# Designing a minibinder against a Ligilactobacillus salivarius bacteriocin immunity protein

The binder covered a mostly helical surface of the bacteriocin immunity protein from Ligilactobacillus salivarius, where leucines, isoleucines and a tyrosine lay among polar and charged side chains. The starting design, an 83-residue minibinder, met this surface chiefly through its third and fourth helices. All structures and changes in binding described here were predicted, not measured.

Target sequence: MENKEELATKLLNVSLKAINDKELNLEEKSVVYILINKILTIGYENAMGELLHEEKFYEGFGFTYNYPTLVTKFLMSNYFNEIREILNGGEK

Starting design: LSEEDRRIVKRVRRRLDELVRSGREDEAVDYILEVKRRHGPDVASAILNYVAEGKAGFGFPSSERDIEMLRRIWLRVAARLLE

A model of the two together, with the target as the first chain:
């Protein structure tokens, strides 16, 4: 219960870090908050499934020309690592 | 999203903008949660993406007051959804 506000704050901070990261383009920044919002609404496993099947993940958002490269960069990034740690770190 | 879902998203965005501009933060939180219940998780996700774009100042003009309110709205919705 009390950890939910802390977890939400940590997730917000990950999104803000990405948005303020001058090394990321608009699409790279958006992957971060789109994934977080999908995790919150359809759950982690479904959200990850959508990330890997681009049509649904980016529905209603601008489409990147090189989606596999975008996803690979994100999965190797500290942003994805932080998201996983936050979701697991509410416990172990 | 279906064509109907896209219409719903546009309508929800306008109402959310109105609530934010009028300072009705509690109503905005409740409204987003109701959207998830009434229209499903895909519509809700699209609305949360819109809120995230506003809290970041990400592609449209917003006052600092509106950005801070959208951040609080997102946090309150997210906390409810993390159950």
């Amino acid at each position: 219960m009390e950890n939910k506000e802390e977890l939400a704050t940590k997730l917000l901070n990950v999104s803000l870090k990405a948005i303020n990261d001058k090394e990321l383009n608009l699409e790279e920044k958006s992957v971060v908050y789109i994934l977080i919002n999908k995790i919150l609404t359809i759950g982690y496993e479904n959200a990850m499934g959508e990330l890997l099947h681009e049509e649904k993940f980016y529905e209603g958002f601008g489409f990147t020309y090189n989606y596999p490269t975008l996803v690979t960069k994100f999965l190797m990034s500290n942003y994805f690592n932080e998201i996983r740690e936050i979701l697991n770190g509410g416990e172990k | 999203l279906s064509e109907e879902d896209r219409r719903i998203v546009k309508r929800v965005r306008r109402r959310l903008d109105e609530l934010v501009r009028s300072g009705r933060e509690d109503e905005a939180v409740d409204y987003i949660l109701e959207v998830k219940r009434r229209h499903g998780p895909d519509v809700a996700s699209a609305i949360l993406n819109y809120v995230a774009e506003g809290k970041a100042g990400f592609g449209f003009p917003s006052s600092e007051r509106d950005i801070e309110m959208l951040r609080r709205i997102w946090l309150r919705v997210a906390a409810r959804l993390l159950e």

Each candidate carried one mutation and was compared with the working design, the best one up to that point. Mutated positions belong to the binder, and the partners they touched belong to the target.

## 1. Asparagine 49 to glutamine

Asn49, in helix 3, lay against the target's Ile34 and hydrogen-bonded to its Asn37. Mutation to glutamine greatly diminished predicted binding. No reliable complex emerged, perhaps because the extra methylene carried the amide beyond its hydrogen-bonding position.

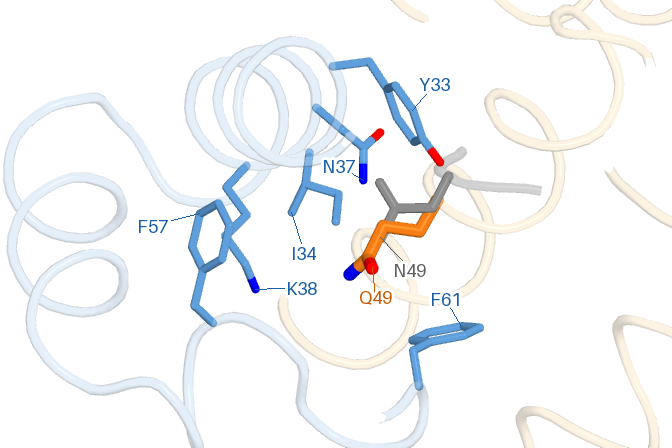
Asparagine 49 (gray) to glutamine (orange), with target residues including Ile34 and Asn37 in blue. Each close-up shows one of several predicted models, with close polar atoms joined by dashes; the description keeps to bonds found in a majority of the models.

## 2. Glutamate 83 to isoleucine

The binder's last residue, Glu83, formed a salt bridge with the target's Lys4. Following mutation to isoleucine, the target was predicted to be bound far worse. The binder's placement became uncertain, possibly because a hydrocarbon side chain could not pair with the lysine's charge.

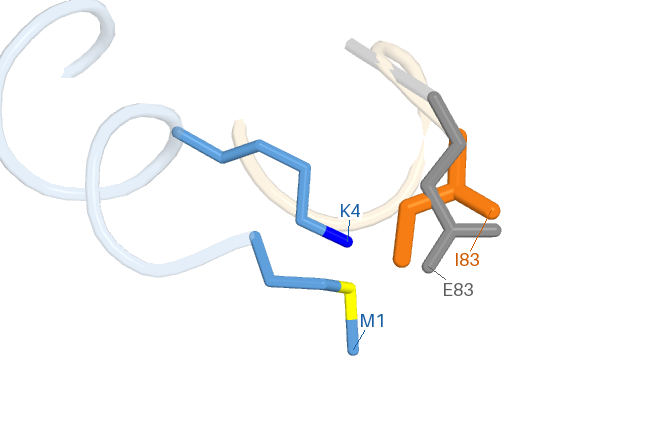
Glutamate 83 to isoleucine, overlaid on the earlier pose, with target Met1 and Lys4.

## 3. Aspartate 42 to arginine

Asp42, in helix 3, sat near the like-charged Glu50 of the target. In the arginine variant, the modelled bond with the target was stronger, and this became the working design.

Arg42 formed a salt bridge with Glu50 and rested against Ile42. Turning repulsion into attraction probably outweighed both its proximity to the target's positive Lys38 and the loss of the binder's Glu83 bridge to Lys4.

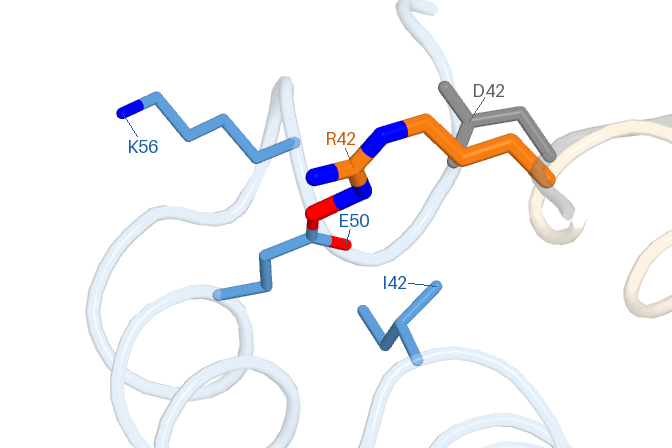
Aspartate 42 to arginine, with target Ile42, Glu50 and Lys56.

## 4. Leucine 82 to methionine

Leu82, in helix 4, nestled among the target's Lys4, Leu7, Ala8 and Leu40. Methionine was examined here, and predicted binding was sharply diminished. No dependable arrangement was found, suggesting that a flexible, unbranched chain could not reproduce leucine's fit.

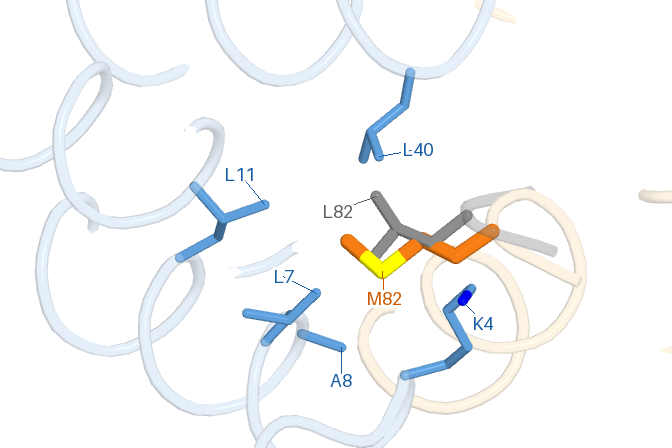
Leucine 82 to methionine, overlaid on the earlier pose, with target Leu7, Ala8 and Leu40.

## 5. Alanine 52 to leucine

Ala52, in helix 3, touched the target's Tyr33. Following mutation to leucine, the target was expected to be bound better, and the working design now carried both Arg42 and Leu52.

Leucine kept the same partner and plausibly covered more of its ring. The binder's Glu53 gained a hydrogen bond to Tyr33, and its Glu83 recovered the bridge to Lys4. Meanwhile, binder residues Lys55, Ala56 and Leu82 lost contact with Leu12, Ile19 and Lys4, respectively.

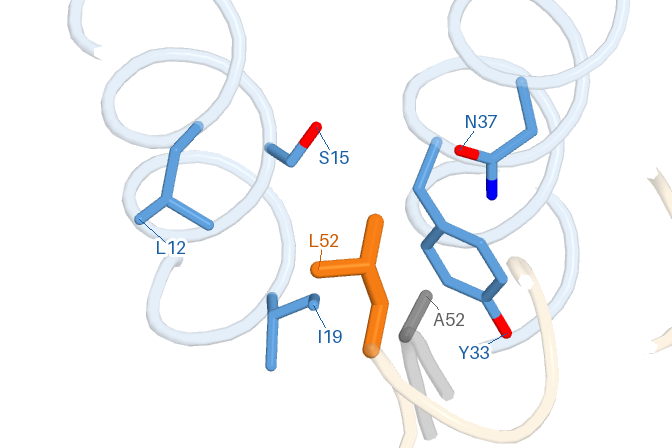
Alanine 52 to leucine, with target Tyr33 and its neighbors.

## 6. Phenylalanine 60 to tyrosine

Phe60, in a binder loop, had no steady partner on the target. In the tyrosine variant, the computed bond was about as strong as in the working design, which was retained. Tyrosine also stayed clear of the interface, probably explaining the indifference, although the binder's Pro41 gained a backbone hydrogen bond to Thr41.

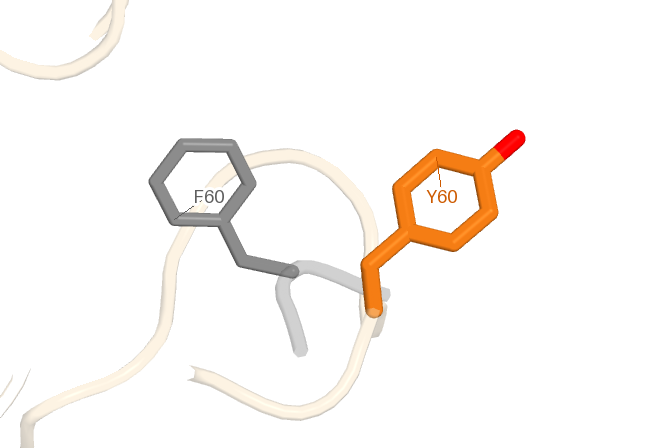
Phenylalanine 60 to tyrosine, with no target residue near enough to draw.

## 7. Proline 41 to tyrosine

Pro41, in helix 3, rested on the target's Thr41 and Ile42. Tyrosine in its place greatly diminished predicted binding.

Tyr41 kept Ile42 and hydrogen-bonded to Glu50, but lost Thr41. The binder's Leu82 regained Lys4, while its Ser45 left Thr41, its Arg42 left Ile42, and its Arg6 lost a hydrogen bond to the Glu59 backbone. The bulky ring seemingly disrupted more than it added.

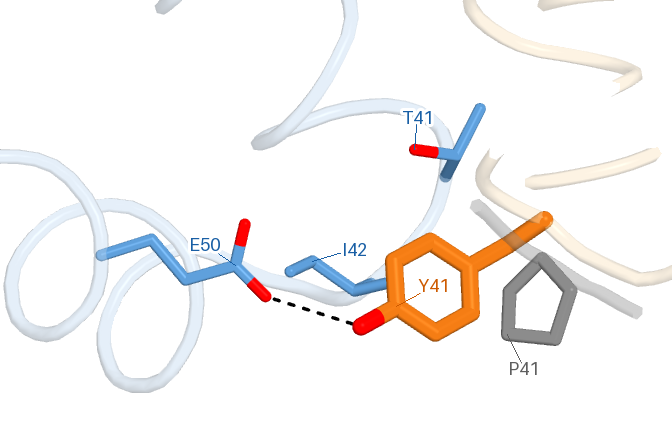
Proline 41 to tyrosine, with target Thr41, Ile42 and Glu50.

## 8. Glutamate 53 to aspartate

Glu53, in helix 3, leaned on the target's Tyr33 and hydrogen-bonded to it. Following mutation to aspartate, the target was predicted to be bound about as well, and the working design stood. The shorter side chain only grazed Tyr33, so the hydrogen bond apparently contributed little.

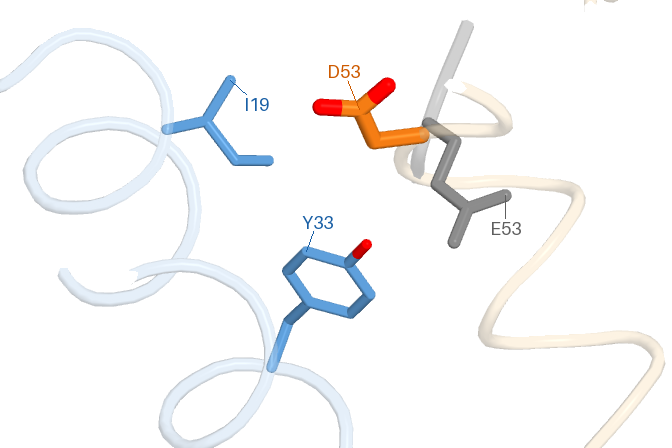
Glutamate 53 to aspartate, with target Ile19 and Tyr33.

## 9. Arginine 71 to proline

Arg71, in helix 4, lay against the target's Leu16. In the proline variant, the modelled bond was about as strong as before, and the mutation was not adopted. Proline lost Leu16 and merely brushed Leu12. Since proline also tends to strain helices, the contacts did not explain this tolerance.

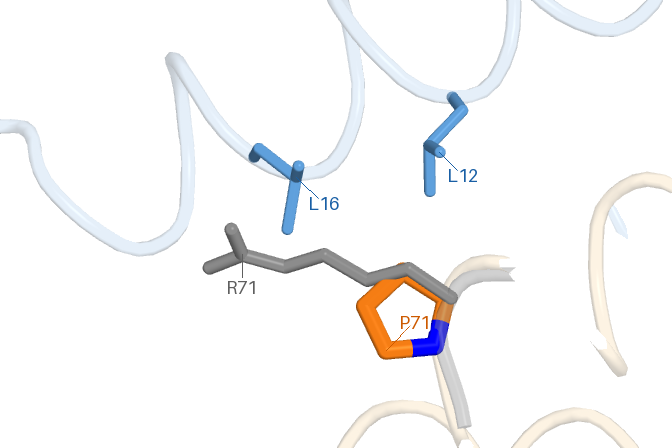
Arginine 71 to proline, with target Leu12 and Leu16.

## 10. Leucine 82 to phenylalanine

In the working design, Leu82 contacted the target's Leu7, Ala8 and Leu40. Phenylalanine was examined next, and predicted binding fell steeply. The complex could not be placed reliably. As with methionine, hydrophobic character alone seemed insufficient for this pocket.

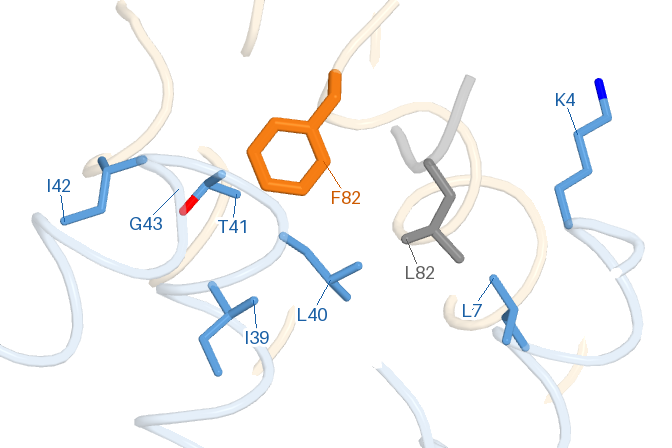
Leucine 82 to phenylalanine, overlaid on the earlier pose, with target Lys4, Leu7 and Leu40.

## 11. Leucine 75 to alanine

Leu75, in helix 4, covered the target's Ala8, Thr9 and Leu12. Following mutation to alanine, the target was expected to be bound about equally well, so the working design stayed.

Alanine scarcely reached Ala8 and Leu12. The binder's Ala78 gained contact with Ala8, and its Arg42 bridged to Glu59 while nearing Lys38. Its Asn49 lost Ile34, and its Glu83 lost the Lys4 bridge. These shifts may have balanced out.

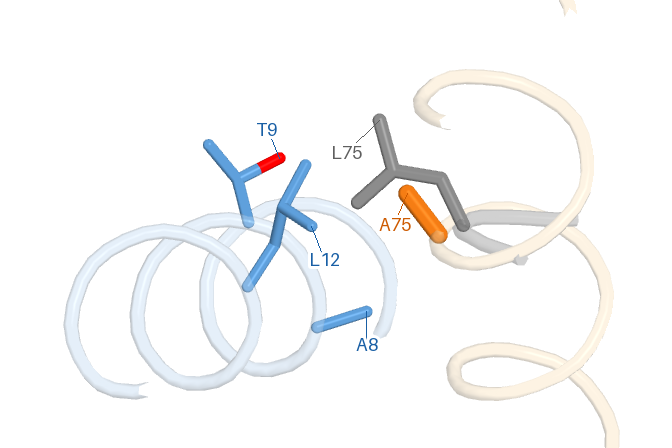
Leucine 75 to alanine, with target Ala8, Thr9 and Leu12.

## 12. Alanine 78 to tyrosine

Ala78, in helix 4, faced the target's Leu40. In the tyrosine variant, the predicted bond was far weaker than in the working design. No trustworthy complex resulted, probably because a large ring could not fit where a methyl group had sat.

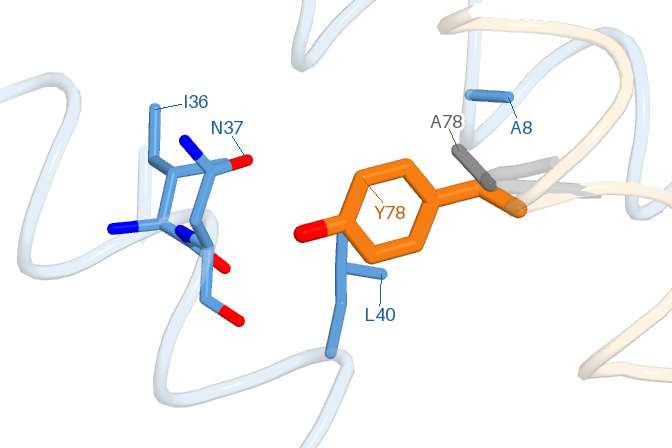
Alanine 78 to tyrosine, overlaid on the earlier pose, with target Ala8, Ile36, Asn37 and Leu40.

## 13. Alanine 78 to leucine

The same alanine, beside the target's Leu40, was changed to leucine. Computed binding was greatly diminished, and the binder's position was again uncertain. With both larger residues faring badly, the helices likely approached too closely here to admit much bulk.

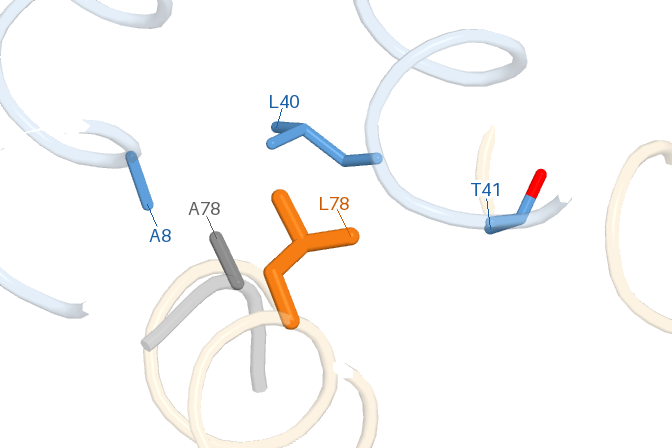
Alanine 78 to leucine, with target Ala8, Leu40 and Thr41.

## 14. Leucine 82 to histidine

Histidine replaced Leu82 among the target's Leu7, Ala8 and Leu40. Following this mutation, the target was predicted to be bound far worse, with no settled binding mode. The ring brought polarity into a greasy pocket, but the methionine and phenylalanine results pointed to shape as the shared problem.

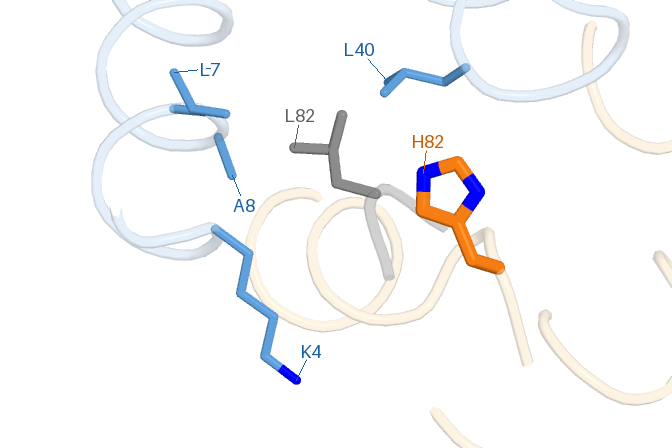
Leucine 82 to histidine, overlaid on the earlier pose, with target Leu7, Ala8 and Leu40.

## 15. Leucine 52 to isoleucine

Leu52 rested against the target's Tyr33. In the isoleucine variant, the modelled bond was about as strong as in the working design, which kept leucine. Isoleucine held Tyr33 and also reached Ser15, suggesting that hydrophobic bulk mattered more here than its branching.

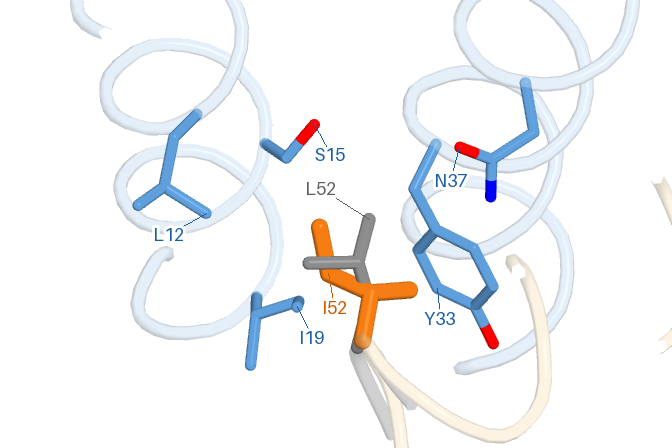
Leucine 52 to isoleucine, with target Ser15 and Tyr33.

## 16. Arginine 71 to alanine

Arg71, next to the target's Leu16, was shortened to alanine. Predicted binding was diminished. Alanine only skimmed Leu12, while the binder's Lys55 picked up Leu16 and its Ala56 regained Ile19. Proline had given up Leu16 without penalty, so that loss alone could not account for the decline.

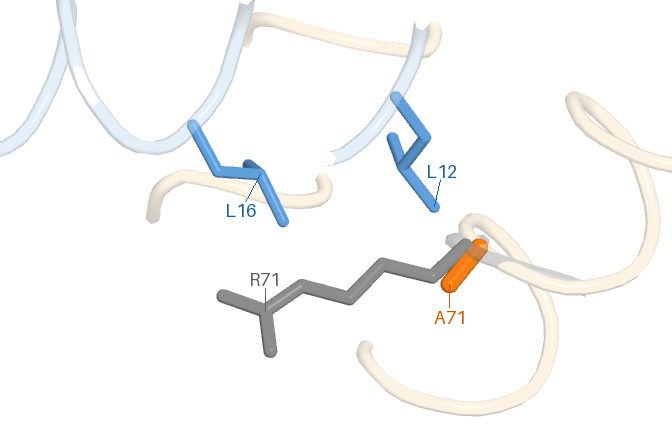
Arginine 71 to alanine, with target Leu12 and Leu16.

## 17. Leucine 75 to arginine

Leu75 spanned the target's Ala8, Thr9 and Leu12. Following mutation to arginine, the target was expected to be bound about as well, and the working design was unchanged. Arginine retained Ala8 and Thr9 but not Leu12. Together with the alanine result, this suggested a permissive position.

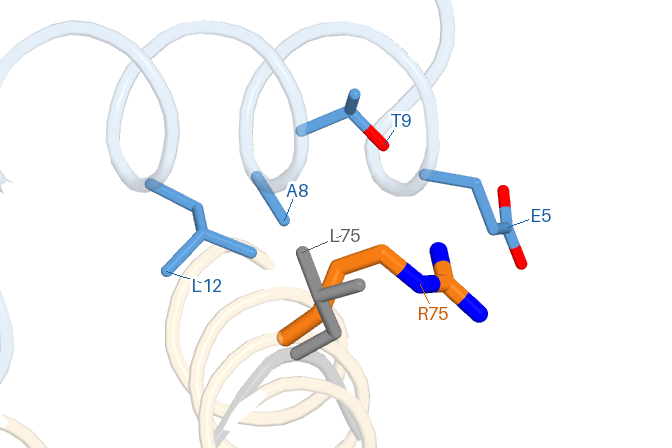
Leucine 75 to arginine, with target Glu5, Ala8, Thr9 and Leu12.

## 18. Arginine 71 to methionine

Methionine took over from Arg71, which had touched the target's Leu16. In this variant, the predicted bond was far weaker, and no credible complex formed. Losing the charge was an incomplete explanation, since uncharged proline had been tolerated, and the cause remained unclear.

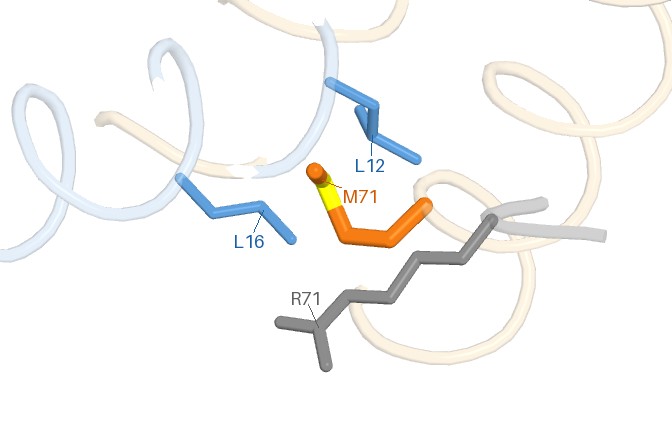
Arginine 71 to methionine, with target Leu12 and Leu16.

## The final design

The best design combined aspartate 42 to arginine with alanine 52 to leucine. It was predicted to bind far better than the starting design, with a confidently modelled interface.

Final sequence: LSEEDRRIVKRVRRRLDELVRSGREDEAVDYILEVKRRHGPRVASAILNYVLEGKAGFGFPSSERDIEMLRRIWLRVAARLLE

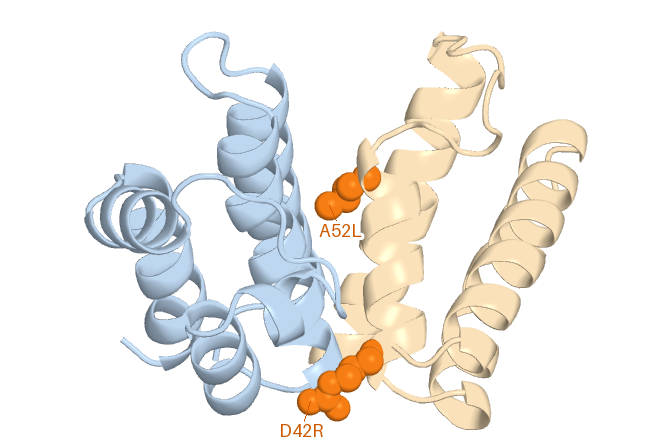
The final complex, with the target in pale blue, the binder in pale orange and the mutated side chains as orange spheres.

## What the target wants from a binder

Along binder helix 3, the predictions favored arginine over aspartate at 42, opposite the target's Glu50, and leucine or isoleucine at 52, against Tyr33. They also favored keeping Pro41 on the target's Thr41 and Ile42, and Asn49 paired with Asn37.

Along helix 4, they favored small alanine at 78 and leucine at 82, both beside the target's Leu40, followed by terminal Glu83 near Lys4. Arginine remained a sensible choice at 71, where only proline matched it. The binder's Trp74 touched Leu11, Leu12, Ile36 and Leu40 and hydrogen-bonded to Asn37, but it was never varied, so its importance was only inferred.

Binder positions 53, 60 and 75 tolerated the mutations tried, without clear gain. The predictions argued against added bulk at 41 or 78, a longer amide at 49, methionine or rings at 82, isoleucine at 83, and alanine or methionine at 71.